User: An aspartate in a target loop sits amid several antibody side chains. The target is an HTH cro/C1-type domain-containing protein from Caulobacter, possibly just one domain of it.

Target sequence: MASLEEQFGSLVRHHRERLGMSQQDLGDLVDRTAVTIGRIERGESSPMFEALAIFASALKVDVRELFGIGDYAAQAGRDDPLVSIVQRLSTLGPDDLAFIDEMISAALKLRRSS

Starting antibody Fv: VH: QVQLVQSGAEVKKPGSSVKVSCKASGGSLSKGIVSWVRQAPGQGLEWMGWILASNGLTNYAQKFQGRVIITADESSNTAYMELNSLKSEDTAVYYCAKGTRYDPNSESEGSSTALSIWGQGTMVTVSS VL: DIVLTQTPLSLPVSLGDQASISCRSSQSLELFDGITYLHWYLQKPGQSPKLLIYKVSNRASGVPDRFSGSGSGTDFTLKISRVEAEDLGVYFCSQSVLPIQTTFGAGTKLELK

Predicted structure:
Amino acid sequence: MASLEEQFGSLVRHHRERLGMSQQDLGDLVDRTAVTIGRIERGESSPMFEALAIFASALKVDVRELFGIGDYAAQAGRDDPLVSIVQRLSTLGPDDLAFIDEMISAALKLRRSS
Amino acid sequence: QVQLVQSGAEVKKPGSSVKVSCKASGGSLSKGIVSWVRQAPGQGLEWMGWILASNGLTNYAQKFQGRVIITADESSNTAYMELNSLKSEDTAVYYCAKGTRYDPNSESEGSSTALSIWGQGTMVTVSS
Amino acid sequence: DIVLTQTPLSLPVSLGDQASISCRSSQSLELFDGITYLHWYLQKPGQSPKLLIYKVSNRASGVPDRFSGSGSGTDFTLKISRVEAEDLGVYFCSQSVLPIQTTFGAGTKLELK
């Protein structure tokens, strides 16, 4: 079972690699050593709460992408229906997501027929 | 000891483009971030943007977004700044600069974000 | 954007005087781990800027100990205990709040009376 620190670290690594950055590259953007970035990514240390926005900005994501749904499908052992839904939606563009959001709303209204 | 050597002065007409080079010696541009800063005659310093030379990731000041292109060539250890659609107010000295850590294993000595190394500057004059 | 306001814009001195230059930021420059990303540069006539002080109070390599920096939050000061002729020029404060987005103050010209 991955700790919160390990889950956060895996999302930092995921977004760093998405941008094609080395650990040293990310360290240069946040004024840290590559060793410190490596320790964060492995969950061996965590940035202070005030640093979360800095990491999000350096990784070109919102802070919420460093927790929860943003890397939801990457967590081993999670197989509930929410994981499946997130995986299907994660490849969609903004217009398709807006359409799906409307469809979900309508479907939920119909399901509440009683 | 990293040193940054820039290309020579240029005189340009309005509407044209300029591309200034910044060659590093004594170290690799792939370590750290290269920033570009300009200074109009008698004026202060104005940050233009940076490049992460190892992979080409850039960030530009809003004022220059759409007109500036910063690139790097690892094989020649050279960064470039291209400014398009030149106007007379673009007349300035253009600097490349970078930070360094005095100890690569310590976060307390030096800074990757304080500009400790500067090129000699490149005067670009835009006149009709 | 973070705005840095320097005062004074011009500081006439005699050699041997103590000099004090102020930089005020529109917002706090203190980030995680308590580190504050405020720096000072000196540009002598006809030269490139040179880093003098980084992270409020740390002297760059080769900078004499007559230069000192202080401050916190939004208010910062550069002091020169005894001005020498080689100290004349324009002083800029700068911030590099992470991830790097840099701004400079307008500069303070240190000049002889």
């Amino acid at each position: 079972m991955a700790s919160l620190e390990e889950q956060f670290g895996s999302l930092v690594r995921h977004h760093r690699e998405r941008l094609g950055m080395s650990q040293q590259d990310l360290g240069d953007l946040v004024d840290r050593t590559a060793v410190t970035i490596g320790r964060i990514e492995r969950g061996e240390s965590s940035p202070m709460f005030e640093a979360l926005a800095i990491f999000a900005s350096a990784l070109k994501v919102d802070v919420r992408e460093l927790f929860g749904i943003g890397d939801y499908a990457a967590q081993a052992g999670r197989d509930d229906p929410l994981v499946s839904i997130v995986q299907r939606l994660s490849t969609l563009g903004p217009d398709d997501l807006a359409f799906i959001d409307e469809m979900i709303s309508a479907a939920l209204k119909l399901r509440r027929s009683s | 000891q990293v040193q940054l050597v820039q290309s020579g002065a240029e005189v340009k007409k309005p509407g044209s483009s300029v591309k200034v080079s910044c060659k590093a010696s004594g170290g690799s541009l792939s370590k750290g971030i290269v920033s570009w800063v300009r200074q109009a005659p008698g004026q202060g310093l104005e940050w233009m943007g940076w490049i992460l030379a190892s992979n080409g990731l850039t960030n530009y000041a809003q004022k220059f977004q759409g007109r500036v292109i910063i690139t790097a060539d690892e094989s020649s250890n050279t960064a470039y700044m291209e400014l398009n659609s030149l106007k007379s107010e673009d007349t300035a000295v253009y600097y490349c600069a970078k930070g360094t850590r005095y100890d690569p294993n310590s976060e307390s000595e030096g800074s990757s974000t304080a500009l400790s190394i500067w090129g000699q500057g490149t005067m670009v004059t835009v006149s009709s | 954007d973070i705005v840095l306001t320097q005062t004074p814009l011009s500081l006439p001195v005699s050699l041997g005087d103590q000099a004090s230059i102020s930089c005020r930021s529109s917002q706090s420059l203190e980030l995680f781990d308590g580190i504050t990303y405020l720096h000072w540069y000196l540009q002598k006539p006809g030269q490139s800027p040179k880093l003098l002080i980084y992270k409020v109070s740390n002297r760059a390599s080769g900078v004499p100990d007559r230069f000192s920096g202080s401050g916190s939050g939004t208010d910062f000061t550069l002091k020169i205990s005894r001005v020498e002729a080689e100290d004349l020029g324009v002083y800029f404060c700068s911030q590099s709040v992470l991830p790097i987005q840099t701004t400079f103050g307008a500069g303070t010209k240190l000049e002889l009376k």

How do they meet?

Expert: Every structure and binding outcome here comes from computation, not experiment. Numbering is sequential along each chain; H: and L: mark the heavy and light chains, and unprefixed residues are the target's.

That aspartate, Asp31, forms salt bridges with H:Arg101 and L:Lys55 and hydrogen bonds with H:Ser111, H:Ser112 and L:Tyr37. CDR-H2 lies against Met21 and Asp25, while CDR-L1 meets helical Glu50, Ala51 and Ile54.

User: What does H:Asn55Phe + H:Ser111Arg do?

Expert: The predicted effect is strongly negative, and no reliable pose emerges. H:Asn55 in CDR-H2 normally hydrogen-bonds to the Leu19 and Gly20 backbone, which a phenyl ring cannot do. Arginine may also be too bulky for H:Ser111's place beside Asp31.

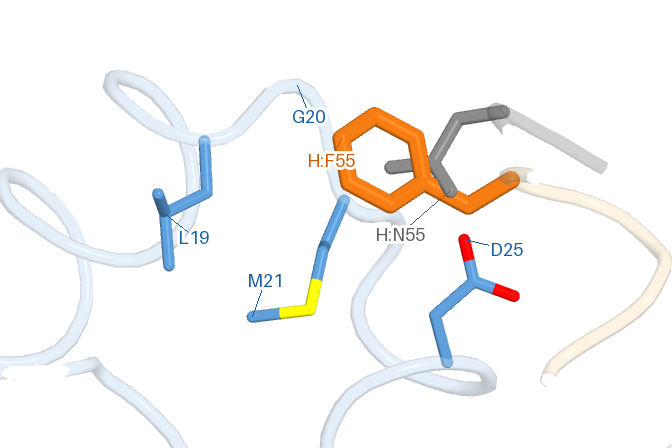
H:Asn55Phe near Leu19, Gly20, Met21 and Asp25, with the old side chain gray, the new orange and target residues blue. Throughout, dashed lines are the polar contacts of just the one model drawn; the discussion ignores those that don't recur across predictions.

User: And H:Ser111Leu + L:Phe32Tyr?

Expert: Here the predicted effect is negative. Leucine cannot supply serine's hydrogen bond and only grazes Asp31, which also loses its L:Lys55 salt bridge. The tyrosine gains hydrogen bonds to Arg32 and the Val30 backbone but leaves Glu50. Weaker polar support for Asp31 may outweigh those gains.

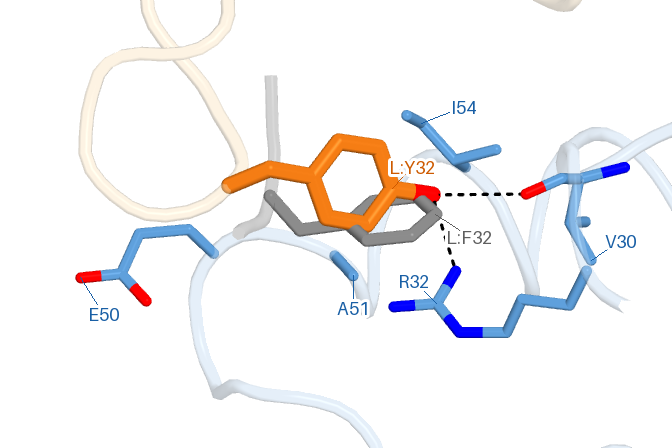
L:Phe32Tyr with Val30, Arg32, Glu50, Ala51 and Ile54.

User: How about L:Tyr37Leu + L:Pro99Gly?

Expert: The pair has a negative predicted effect. Leucine still rests against Asp31 without tyrosine's hydrogen bond; H:Thr113 gains bonds to Asp31 while H:Ser112 loses one. L:Pro99 only brushes Leu29 and Ile54, but glycine could loosen CDR-L3.

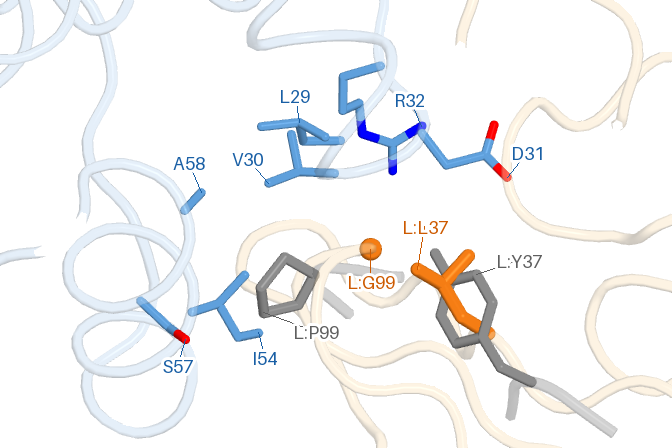
L:Tyr37Leu + L:Pro99Gly near Leu29, Asp31 and Ile54.

User: What about H:Arg101Leu + L:Ile100Phe?

Expert: A large negative effect is predicted, with no dependable pose. Leucine can replace neither arginine's salt bridge to Asp31 nor its hydrogen bond to that residue's backbone. L:Ile100 lightly contacts Leu29, where a ring might crowd the interface.

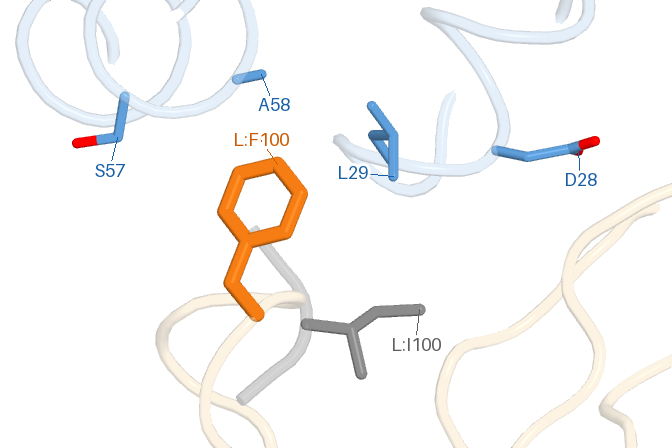
L:Ile100Phe laid onto the earlier pose, near Asp28, Leu29, Ser57 and Ala58.

User: What happens with H:Glu107Asp + L:Phe32Trp?

Expert: The predicted effect is positive, making this the current lead. The shorter acid in CDR-H3 keeps its hydrogen bonds to Thr33 and Thr36 and adds a backbone bond to Arg32. Tryptophan trades Glu50 and Ile54 for Val30, Pro47 and Phe55, and hydrogen-bonds to the Val30 backbone. Its broad ring plausibly suits this nonpolar patch, though either replacement could contribute.

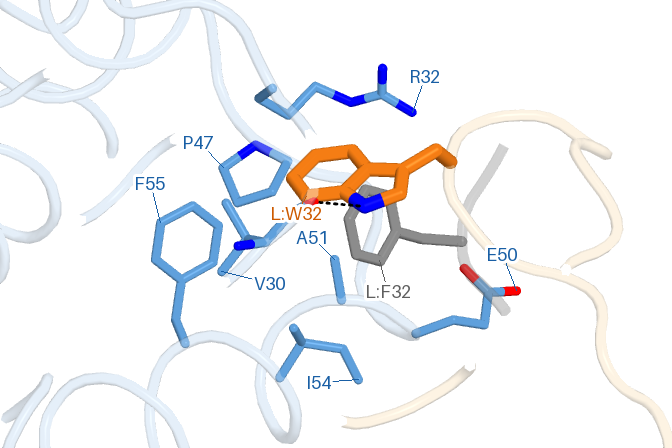
L:Phe32Trp among Val30, Arg32, Pro47, Ala51 and Phe55.

User: From there, H:Ser112Arg + L:Leu31Phe?

Expert: This round's predicted effect is strongly negative. Arginine exchanges serine's hydrogen bonds to Asp31 and the Asp28 backbone for salt bridges with both residues. Phenylalanine sits against Ile54 as leucine does, while L:Trp32 loses its packing against Val30. These contacts do not readily explain so large a drop.

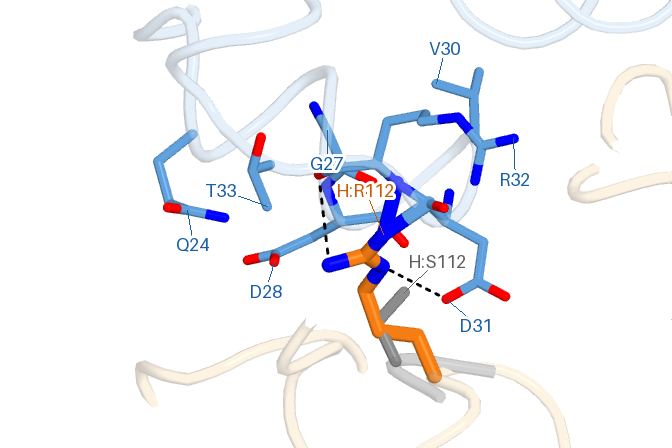
H:Ser112Arg near Gln24, Asp28, Asp31 and Arg32.

User: And H:Ser112Gly + L:Trp32Phe?

Expert: Negative is the predicted effect here. Glycine gives up serine's bonds to Asp28 and Asp31, and H:Arg101 shifts from Asp31 toward Gln24, Asp25 and Asp28. The smaller ring abandons tryptophan's patch and meets only Ile54. Both losses probably matter.

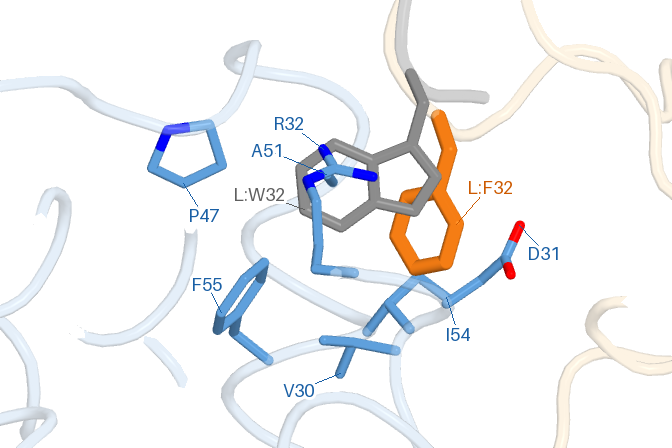
L:Trp32Phe with Val30, Pro47, Ala51, Ile54 and Phe55.

User: What comes of L:Leu31Phe + L:Tyr37Phe?

Expert: Their predicted effect is positive, and both join H:Asp107 and L:Trp32 in the current lead. L:Phe31 reaches Glu50 as well as Ile54. L:Phe37 stays against Asp31 without a hydroxyl, and H:Thr113 gains a hydrogen bond to that aspartate. The hydroxyl thus seems dispensable, and the earlier setback with L:Phe31 more likely reflects H:Arg112.

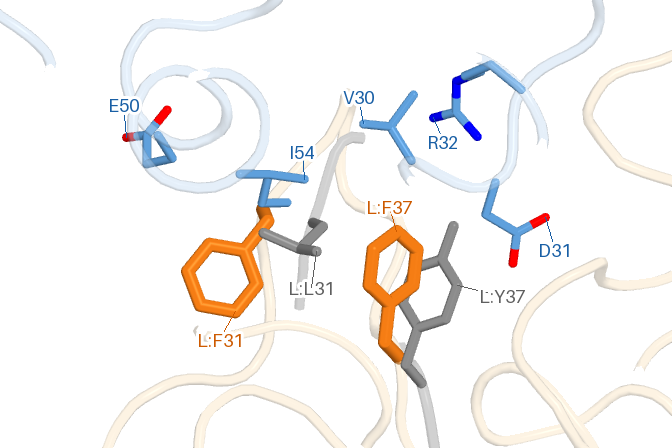
L:Leu31Phe + L:Tyr37Phe near Asp31, Glu50 and Ile54.

User: How does H:Gly110Ser + H:Ser112Arg fare?

Expert: The predictions show a large negative effect. Position 110 only skims Asp31 before and after. H:Arg112 forms salt bridges with Asp28 and Asp31 but loses serine's backbone-directed bonds, and H:Arg101 leaves Asp31 and Arg32 for Gln24 and Asp28. The two arginines may compete for one acid.

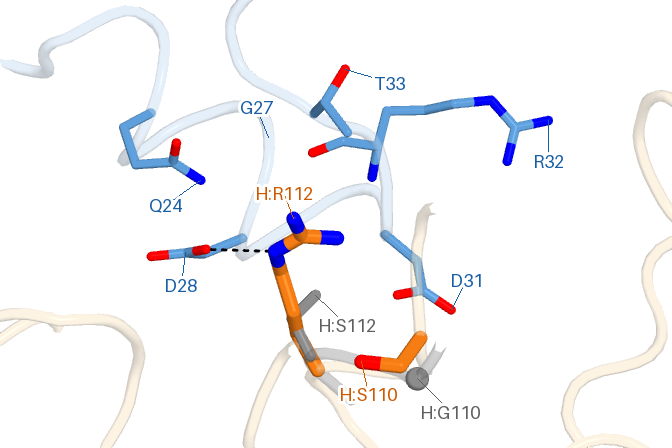
H:Ser112Arg + H:Gly110Ser near Gln24, Asp28, Asp31 and Arg32.

User: And H:Gly110Ser + L:Gln101Val?

Expert: Again the predicted effect is strongly negative. Light-chain position 101 has no lasting target contact either way, and H:Ser110 hardly meets Asp31. Yet H:Arg101 makes the same move, this time without a second arginine. Glycine may permit a CDR-H3 shape that serine disfavors, although this replacement never appears alone.

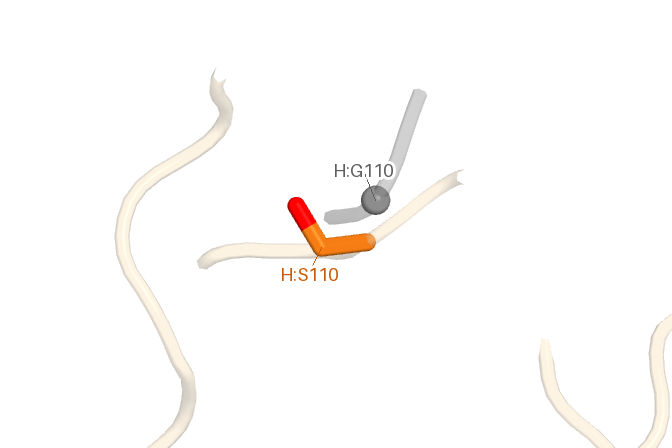
H:Gly110Ser, with no target residue close enough to be drawn.

User: What about H:Ser112Arg + H:Thr113Ser?

Expert: Together they give a negative predicted effect. H:Arg112 pairs with Asp28 and Asp31 and bonds to the Arg32 backbone. However, H:Ser113 loses threonine's hydrogen bond and packing with Asp31, H:Arg101 again moves to Asp28, and H:Gly32 loses its backbone bond there. The new salt bridges apparently fail to compensate.

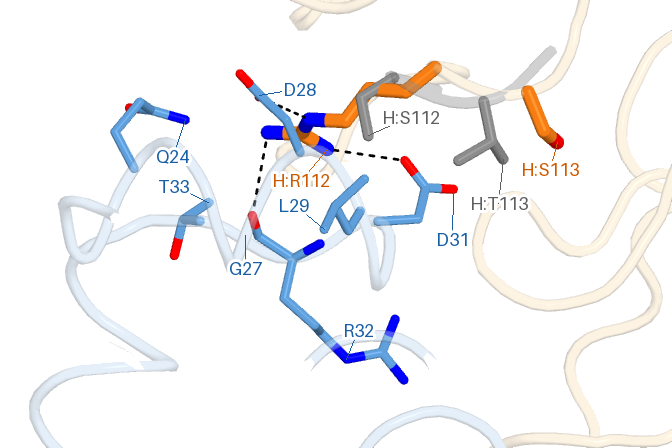
H:Ser112Arg + H:Thr113Ser near Asp28, Asp31 and Arg32.

User: What does H:Tyr102Arg + H:Ser112Arg change?

Expert: The effect is predicted to be negative. Neither residue at position 102 holds a steady target contact. H:Arg112 forms a salt bridge with Asp28, while H:Arg101 loses its bonds to Asp31 and H:Gly32 its bond to Asp28. Nearby acids do not seem to make extra positive charge useful.

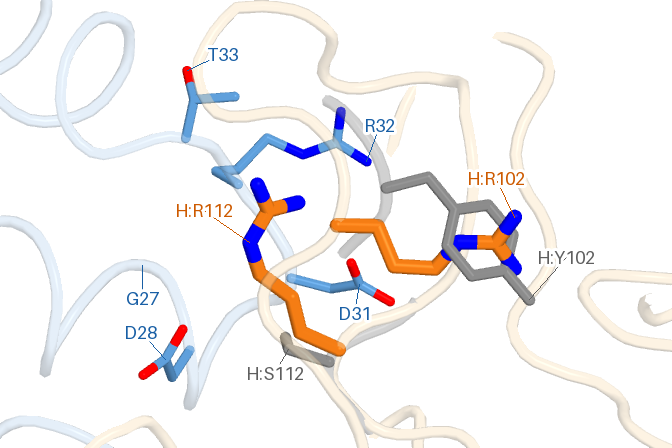
H:Ser112Arg + H:Tyr102Arg near Asp28, Asp31 and Thr33.

User: How about H:Ile33Met + H:Arg101Tyr?

Expert: The predicted effect is large and negative. Methionine in CDR-H1 lies against Leu29, like isoleucine. Tyrosine meets only Gln24, giving up arginine's contacts with Asp31, Arg32 and Thr33. H:Tyr102 picks up Asp31, but H:Asp107 loses contacts with Arg32 and the Thr33 backbone. As with leucine here, the missing charge is a likely cause.

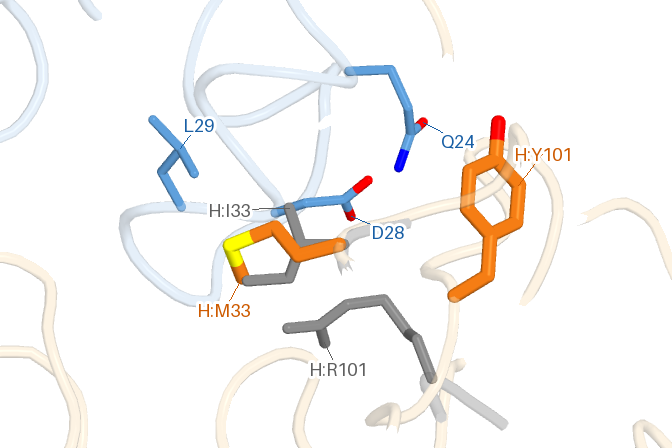
H:Arg101Tyr + H:Ile33Met near Gln24, Asp28 and Leu29, with the old binder laid onto the new pose.

User: And H:Leu52Thr + H:Leu57Arg?

Expert: A strongly negative effect is predicted, and no trustworthy pose forms. In the current lead, H:Leu52 covers Met21 and Asp25, and H:Leu57 covers Leu19, Met21 and Lys60. Threonine offers less nonpolar surface, while arginine would bring charge into a greasy patch beside a lysine.

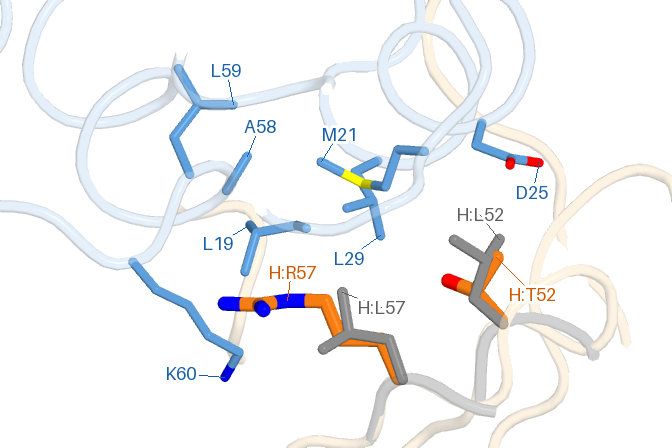
H:Leu57Arg + H:Leu52Thr laid onto the earlier pose, near Leu19, Met21, Asp25 and Lys60.

User: Which design comes out best overall?

Expert: The one carrying H:Glu107Asp + L:Leu31Phe + L:Phe32Trp + L:Tyr37Phe. Its predicted binding is far better than the starting design's, with moderate confidence in the modelled interface.

Final sequence: VH: QVQLVQSGAEVKKPGSSVKVSCKASGGSLSKGIVSWVRQAPGQGLEWMGWILASNGLTNYAQKFQGRVIITADESSNTAYMELNSLKSEDTAVYYCAKGTRYDPNSDSEGSSTALSIWGQGTMVTVSS VL: DIVLTQTPLSLPVSLGDQASISCRSSQSLEFWDGITFLHWYLQKPGQSPKLLIYKVSNRASGVPDRFSGSGSGTDFTLKISRVEAEDLGVYFCSQSVLPIQTTFGAGTKLELK

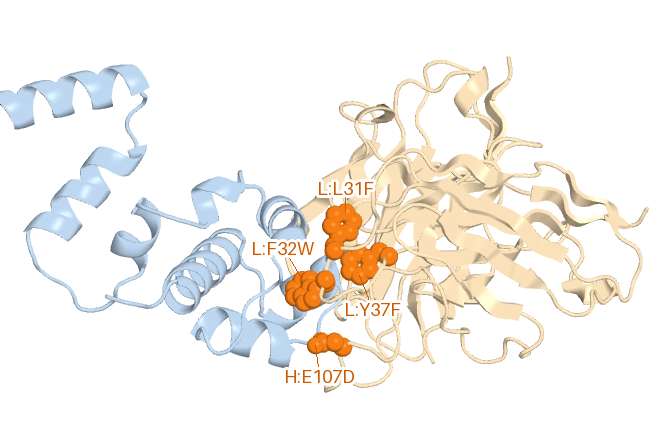
The final complex, target pale blue and binder pale orange, with side chains that differ from the start as orange spheres.

User: So what does this target want from a binder?

Expert: The predictions favor a polar network around Asp31: positive charge from H:Arg101 and L:Lys55, and small hydroxyl-bearing residues at H:Ser111, H:Ser112 and H:Thr113, with H:Gly110 retained. H:Asp107 supplies hydrogen bonds to Thr33 and Thr36.

Alongside, they favor aromatic rings: L:Trp32 against Val30, Pro47, Ala51 and Phe55, L:Phe31 against Glu50 and Ile54, and L:Phe37 beside Asp31. In CDR-H2, they favor leucines over Met21 and H:Asn55 bonding to the target backbone.

Because the replacements come in pairs, individual roles remain inferences. Still, the predictions argue against removing H:Arg101 or drawing it away from Asp31, putting bulky residues at heavy-chain positions 111 and 112, shrinking L:Trp32, and making the CDR-H2 leucines polar.